# A minibinder against the tryptophan loop of a fungal DRBM protein

A tryptophan set between two tyrosines marks this site on a fungal DRBM domain-containing protein. The three aromatic residues lie in a loop, with arginine-rich strands nearby and the target's C-terminal tail also within reach of the 77-residue binder.

Target sequence: MSSTSSSTRSSSISSSASMTWQTRLLGECQRRGWRTPRYEMCSDRRGGRTAWSSTVEVNGKAYQARYWYDGTYSNNAKEDAAEVALIRMGLVAAPQTTYRT

Starting binder: PPREIFVEMSDPELAERLAELLQNASPEEAPEYAYDFLRRNRLDGKILVGPDEDRPYIYVWFEDGDEAFVYLDPLAQ

Here is the predicted structure of the unmutated complex.
């Protein structure tokens, strides 16, 4: 029968890897009928090094990564921003810190 | 065995506290500890997380020229 047509609807599956924060955020936006999240990269240069951060726009709100990343790891900036978005949307628990203060 | 750490901040008490925090943090914990430290103290620094020649490190910098740097190698036994 025509069950093969369902395989063309794998827009939420971009790889065979485990779920990334970017993939989880995309899935949540699709579930809510929102536009695909939009990532903007920001760079800053210190001492000959280029550092990258990212801001993701989700349904008109912007969420910025917590950290900056070396250029070879700039995709981690998008992961960071996506994680921040999911935390602020109440879908992922915020990480806890343990201090000895 | 202390880590290779550099902290240059105009407030010496903050410098000491940041240095102690980074001295004992694992590579996985260090970015979050630094981030929370900046927020708790209302500091507007930026945190760069990355490897340098396969050595993980954190670099914190501020617009006023204050900065900190630490290689996050495992502490010597």
């Amino acid at each position: 029968m025509s069950s093969t047509s369902s395989s063309t609807r794998s827009s939420s599956i971009s790889s065979s890897a485990s779920m990334t924060w970017q993939t989880r955020l995309l899935g949540e936006c699709q579930r809510r009928g929102w536009r695909t999240p939009r990532y903007e990269m920001c760079s800053d240069r210190r001492g000959g090094r280029t550092a990258w951060s990212s801001t993701v726009e989700v349904n008109g709100k912007a969420y910025q990564a917590r950290y900056w990343y070396d250029g070879t790891y700039s995709n981690n900036a998008k992961e960071d921003a996506a994680e921040v978005a999911l935390i602020r949307m109440g879908l992922v628990a915020a990480p806890q810190t343990t201090y000895r203060t | 065995p202390p880590r290779e750490i550099f902290v240059e901040m105009s407030d010496p008490e903050l410098a000491e506290r940041l240095a102690e925090l980074l001295q004992n943090a694992s590579p996985e914990e260090a970015p979050e500890y630094a981030y929370d430290f900046l927020r708790r103290n209302r500091l507007d620094g930026k945190i760069l997380v990355g490897p340098d020649e396969d050595r993980p490190y954190i670099y914190v910098w501020f617009e006023d020229g204050d900065e900190a740097f630490v290689y996050l190698d495992p502490l010597a036994q």

Every structure and outcome here comes from computation, and no affinity has been measured. In the starting model, the binder's second strand pairs with the backbone of target Trp68, while its second helix lies against target Tyr67 and the tail. Each mutant is made from, and compared with, the working design, meaning the best one so far.

## The helices and the face of the sheet

Arginine in place of the binder's Pro31 is predicted to destabilize the complex greatly. Proline, in the second helix, packs against target Tyr67. Arginine keeps that contact and adds a backbone hydrogen bond, but binder Trp61 loses touch with target Trp68. A compact, rigid ring may suit this spot better than a long, charged chain.

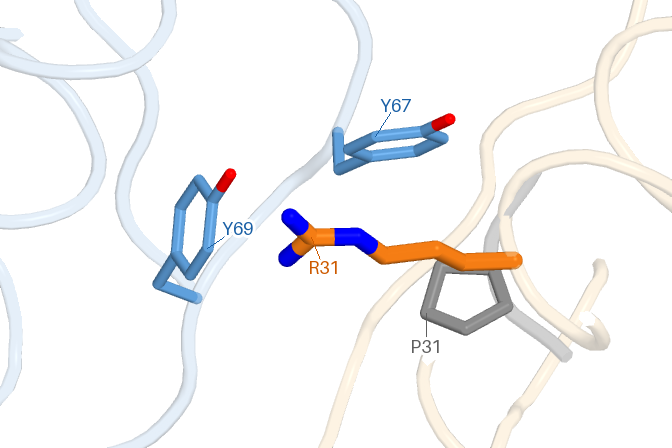
Arginine in place of binder Pro31 near target Tyr67 and Tyr69, with the old side chain gray, the new one orange and target residues blue. In every panel, a dashed line is a polar contact in that particular model; a bond that most other predictions lack is treated as absent in the text.

Histidine in place of Lys46, together with tyrosine in place of Trp61, produces looser predicted binding. The binder's lysine forms a salt bridge with target Asp44, and its tryptophan covers target Asp44, Arg46 and Trp68. In the mutant, histidine hydrogen-bonds to Trp68 and tyrosine to Asp44, but the salt bridge is gone and the smaller ring at 61 packs only on Arg46. Either loss could be responsible.

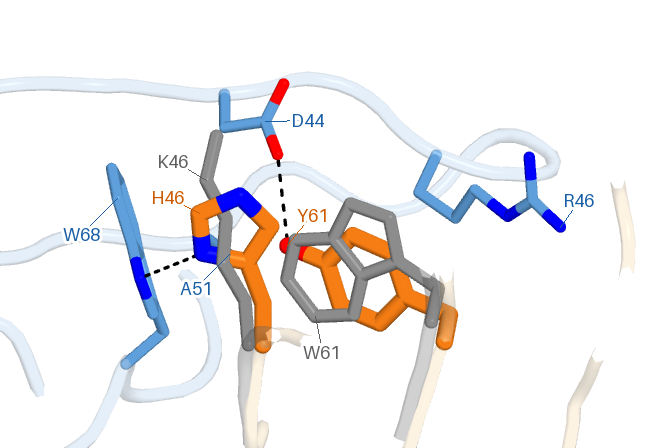
Histidine in place of binder Lys46 and tyrosine in place of Trp61, with target Asp44, Arg46, Ala51 and Trp68.

Phenylalanine in place of Leu21, in the binder's first helix, makes a worse binder by prediction. Both side chains pack on Tyr99 in the target's tail, so the contacts do not explain the difference.

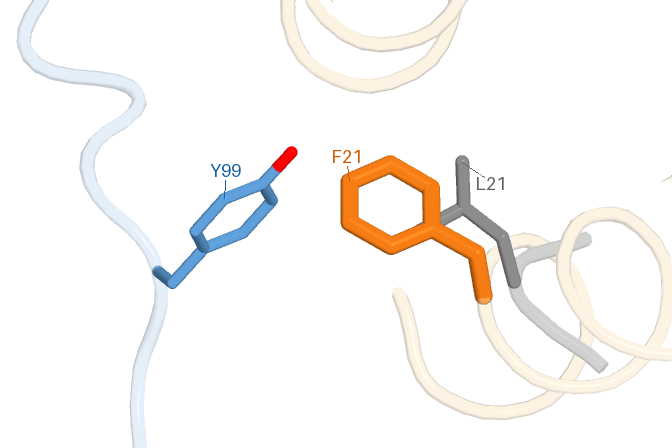
Phenylalanine in place of binder Leu21, beside target Tyr99.

## The paired strand

With phenylalanine in place of Val49 and methionine in place of Trp61, predicted affinity falls far below that of the working design. The binder's valine packs against target Tyr67 and Tyr69 while its backbone pairs with Trp68. Phenylalanine keeps these contacts and extends the pairing to target Asp70, while methionine trades target Asp44 and Trp68 for Arg49.

The whole binder shifts, however, and its second helix loses its backbone bond to Tyr67 and its packing on target Pro95 and Thr97. The bulkier ring may pry the helix away, though the two mutations cannot be separated.

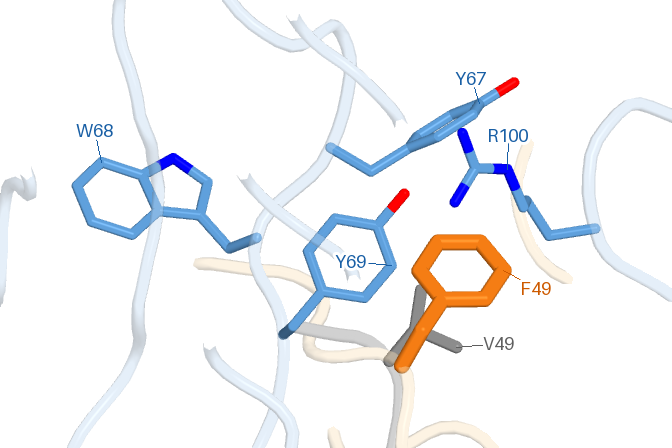
Phenylalanine in place of binder Val49, with target Tyr67, Trp68, Tyr69 and Arg100.

Leucine in place of the binder's Ile47 is computed to be unfavorable. Packing on target Tyr67 and backbone pairing with Trp68 both persist, leaving no obvious cause. Isoleucine branches at its beta carbon and generally favors strands, so it may hold this edge in better shape.

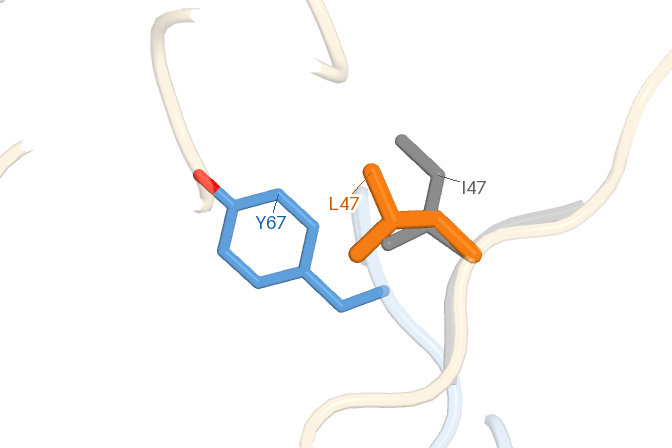
Leucine in place of binder Ile47, against target Tyr67.

## The second helix and an outlying loop

Tyrosine in place of Pro31 brings a steep decline in predicted affinity. It still packs on target Tyr67, but the binder moves. Its sheet gains contacts with target Asp44 and Asp70, while Glu32 loses its backbone bond to Tyr67 and the helix leaves target Pro95 and Thr97. As with arginine, a larger residue seems hard to accommodate here.

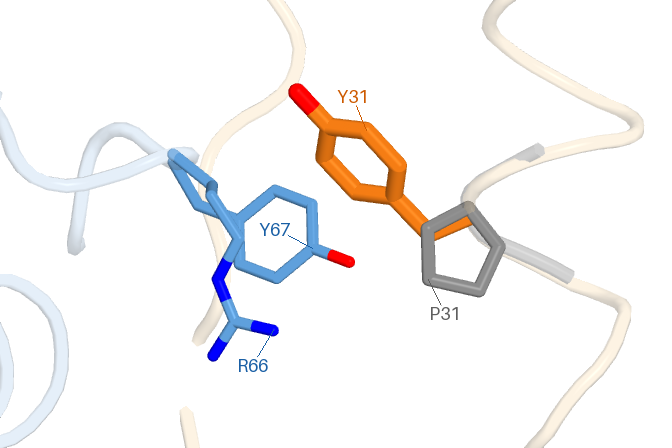
Tyrosine in place of binder Pro31 near target Arg66 and Tyr67, with the old binder laid onto the new pose.

Lysine in place of the binder's Glu32 leaves the predicted stability of the complex about the same. The backbone bond to target Tyr67 and the packing on Pro95 survive, and lysine also reaches Thr97. Tolerance of a charge reversal suggests that the backbone matters more here than the charge.

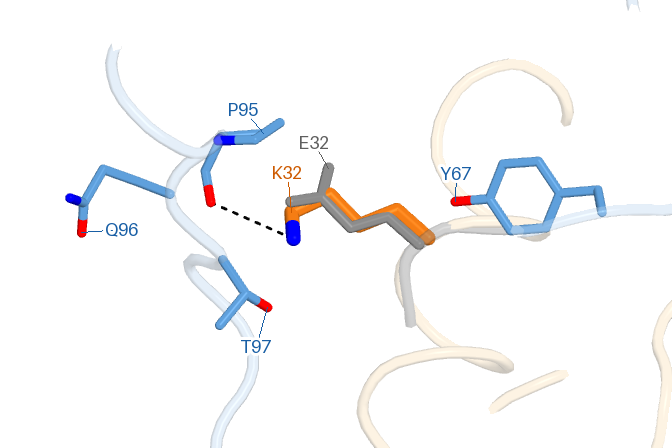
Lysine in place of binder Glu32, with target Tyr67, Pro95, Gln96 and Thr97.

Threonine in place of the binder's Asp73 produces tighter predicted binding, and this mutant becomes the working design. Neither residue makes lasting contact with the target from this loop. The effect may work through loop shape or overall charge, but the contacts offer no explanation.

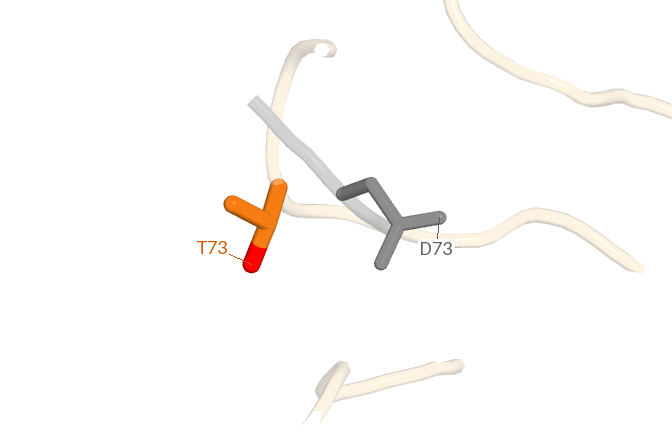
Threonine in place of binder Asp73, with no target residue close enough to draw.

Arginine in place of Pro31, now alongside Thr73, makes a much worse predicted binder. Where proline rests on target Tyr67, the mutant has no reliable placement, so its contacts cannot be interpreted. The result agrees with the earlier arginine mutant.

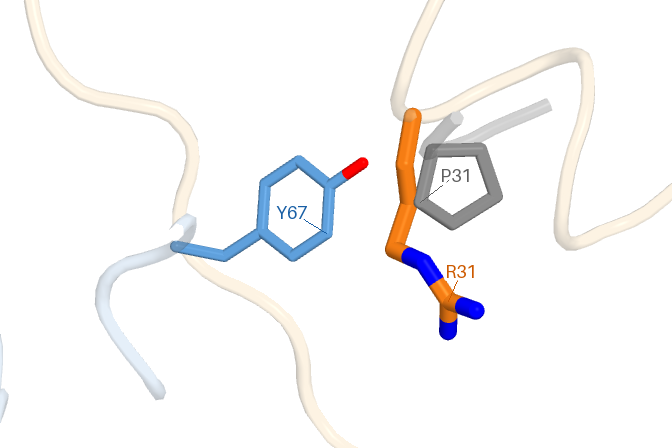
Arginine in place of binder Pro31, with target Tyr67.

## The sheet and its flanking helices

With tyrosine in place of Pro31 and phenylalanine in place of Leu48, predicted affinity drops sharply. In the working design these binder residues pack on target Tyr67 and on Trp68 and Tyr69, respectively, but the mutant's position on the target is uncertain. Tyr31 has already fared badly alone, so this says little about Phe48.

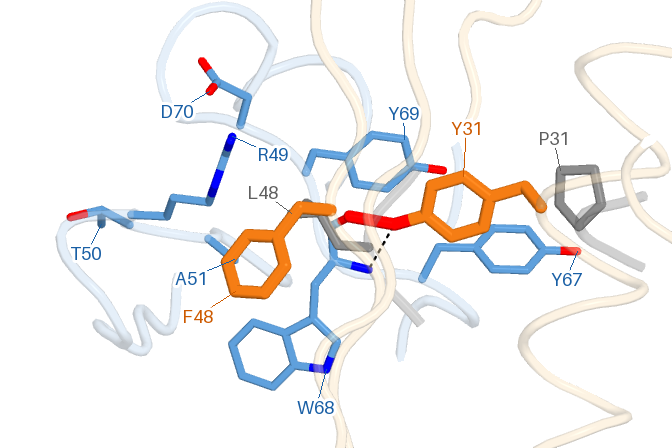
Tyrosine in place of binder Pro31 and phenylalanine in place of Leu48, with target Arg49 to Ala51 and Tyr67 to Asp70.

Leucine in place of Glu20, with tyrosine in place of Val49, is predicted to be unfavorable. The binder's glutamate only grazes target Thr101, and leucine finds no lasting partner. Tyr49 extends the backbone pairing to target Asp70 but gives up valine's packing on Tyr67. The binder shifts, and its Tyr35 comes away from target Arg66 and Tyr67. Both mutants with a ring at 49 thus lose helix contacts, which suggests crowding, although each carries a second mutation.

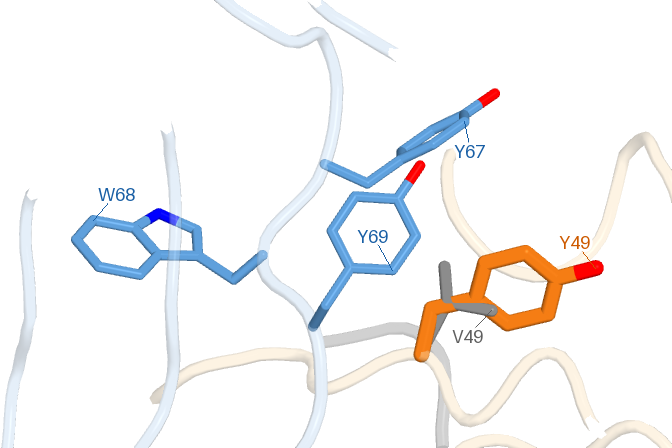
Tyrosine in place of binder Val49, with target Tyr67, Trp68 and Tyr69.

Alanine in place of Glu20, with lysine in place of Tyr35, shows no real departure from the working design in predicted affinity. Ala20 makes no steady contact. The binder's tyrosine packs on target Arg66 and Tyr67, whereas lysine stays against Tyr67 and hydrogen-bonds to the backbone of Arg66. Its long aliphatic stem may stand in for the ring, with contacts gained and lost elsewhere perhaps balancing out.

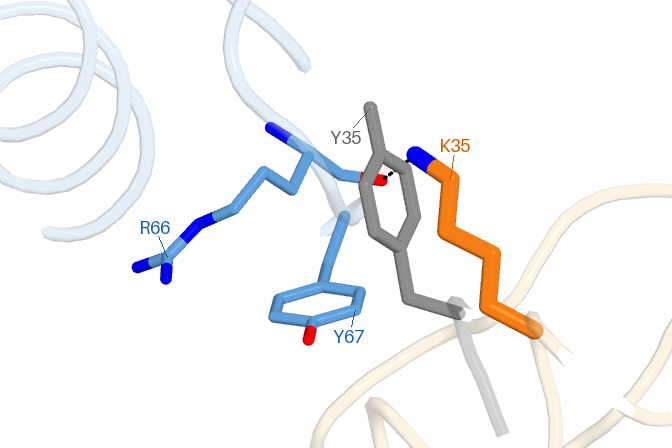
Lysine in place of binder Tyr35, with target Arg66 and Tyr67.

Glutamine in place of Arg17, with lysine in place of Tyr57, is predicted to destabilize the complex severely. Binder position 17 has no steady target contact either way. Tyr57, on the third strand, brushes target Arg49 and Asp70, and lysine there puts a positive charge close to Arg49. Repulsion is a plausible cause, though an effect of Gln17 within the binder cannot be excluded.

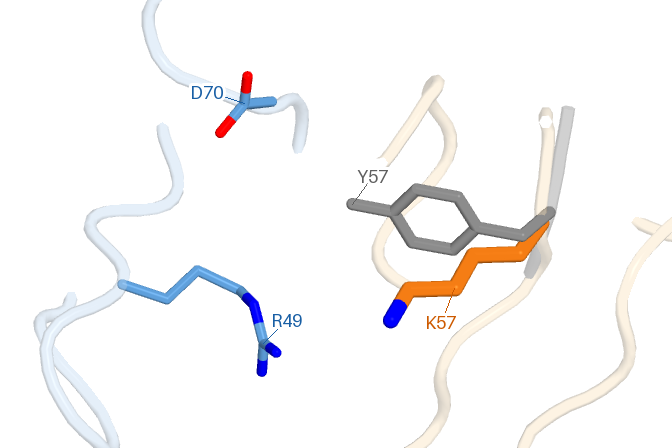
Lysine in place of binder Tyr57, near target Arg49 and Asp70.

## The target's tail and the second strand

Arginine in place of the binder's Glu32 produces roughly equivalent predicted binding. In the current working design, glutamate forms a salt bridge with target Arg66 and a further hydrogen bond to Tyr67, and packs on Thr97. Arginine gives these up, but keeps the backbone bond to Tyr67 and the packing on Pro95, and it hydrogen-bonds to the backbone of target Gln96. The exchange appears about even.

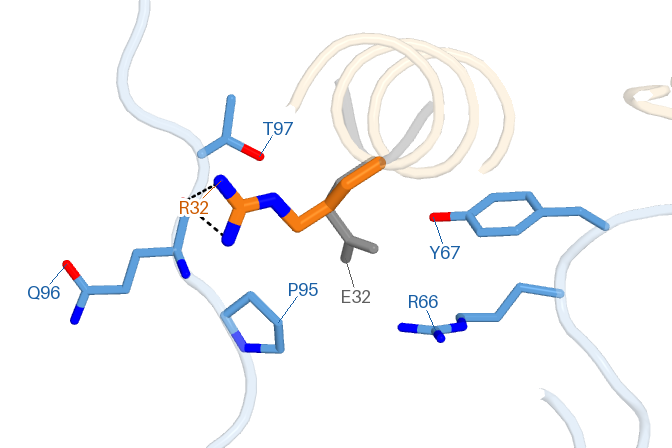
Arginine in place of binder Glu32, with target Arg66, Tyr67, Pro95, Gln96 and Thr97.

Arginine in place of Glu32, combined with alanine in place of Pro51, makes a better predicted binder, and both mutations enter the working design. Arg32 again bonds to target Tyr67 and Gln96. The binder's Ala51 packs on target Tyr73 as proline did, while its Leu48 gains target Arg49 and Ala51 and its Trp61 leaves Trp68.

Since arginine alone is neutral, the gain points to the alanine, alone or in concert with it. Removing proline's backbone constraint may let the strand settle against the target.

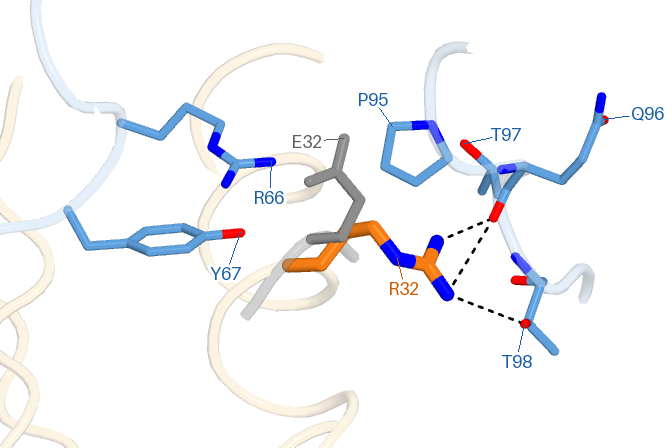
Arginine in place of binder Glu32, with target Arg66, Tyr67 and Pro95 to Thr98.

With asparagine in place of the binder's Lys46, predicted affinity about matches that of the working design, which keeps its lysine. The salt bridge to target Asp44 gives way to a hydrogen bond with Trp68, and binder Trp61 moves from target Asp44 and Arg45 back onto Trp68. The salt bridge therefore seems replaceable, which hints that the earlier His46 and Tyr61 mutant suffered for another reason.

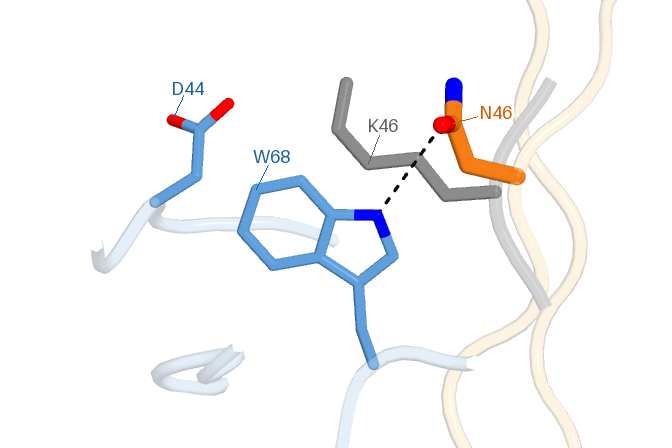
Asparagine in place of binder Lys46, with target Asp44 and Trp68.

## The assembled interface

The best design overall carries Arg32, Ala51 and Thr73. It is predicted to bind better than the starting design, and its interface is modelled with confidence.

Final binder: PPREIFVEMSDPELAERLAELLQNASPEEAPRYAYDFLRRNRLDGKILVGADEDRPYIYVWFEDGDEAFVYLTPLAQ

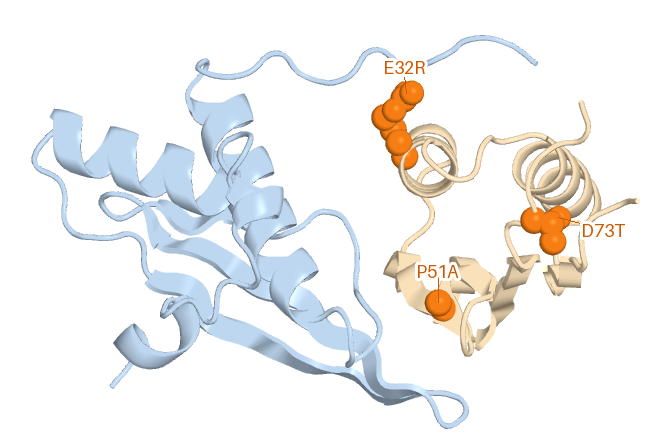
The final complex, with the target pale blue, the binder pale orange and side chains that differ from the start as orange spheres.

The predictions favor a binder strand that pairs with the backbone of target Trp68 and Asp70, with beta-branched Ile47 and Val49 against Tyr67 and Leu48 across Trp68 and Tyr69. They favor compact Pro31 beside Tyr67, alanine at 51 in the company of Arg32, and, for unclear reasons, leucine at 21 and threonine at 73. Binder positions 32 and 46 accept more than one polar side chain, and 35 appears to tolerate lysine.

The target's arginines meet aromatic and acidic partners in the final model. Binder Tyr57, Tyr59, Trp61 and Asp52 gather around Arg49, while Trp61, Glu67 and nearby backbone groups engage Arg46. Both mutants lacking Trp61 fare worse, though neither isolates it. The predictions argue most clearly against bulky residues at binder position 31 and, less directly, against aromatic rings at 49 or a positive charge facing target Arg49.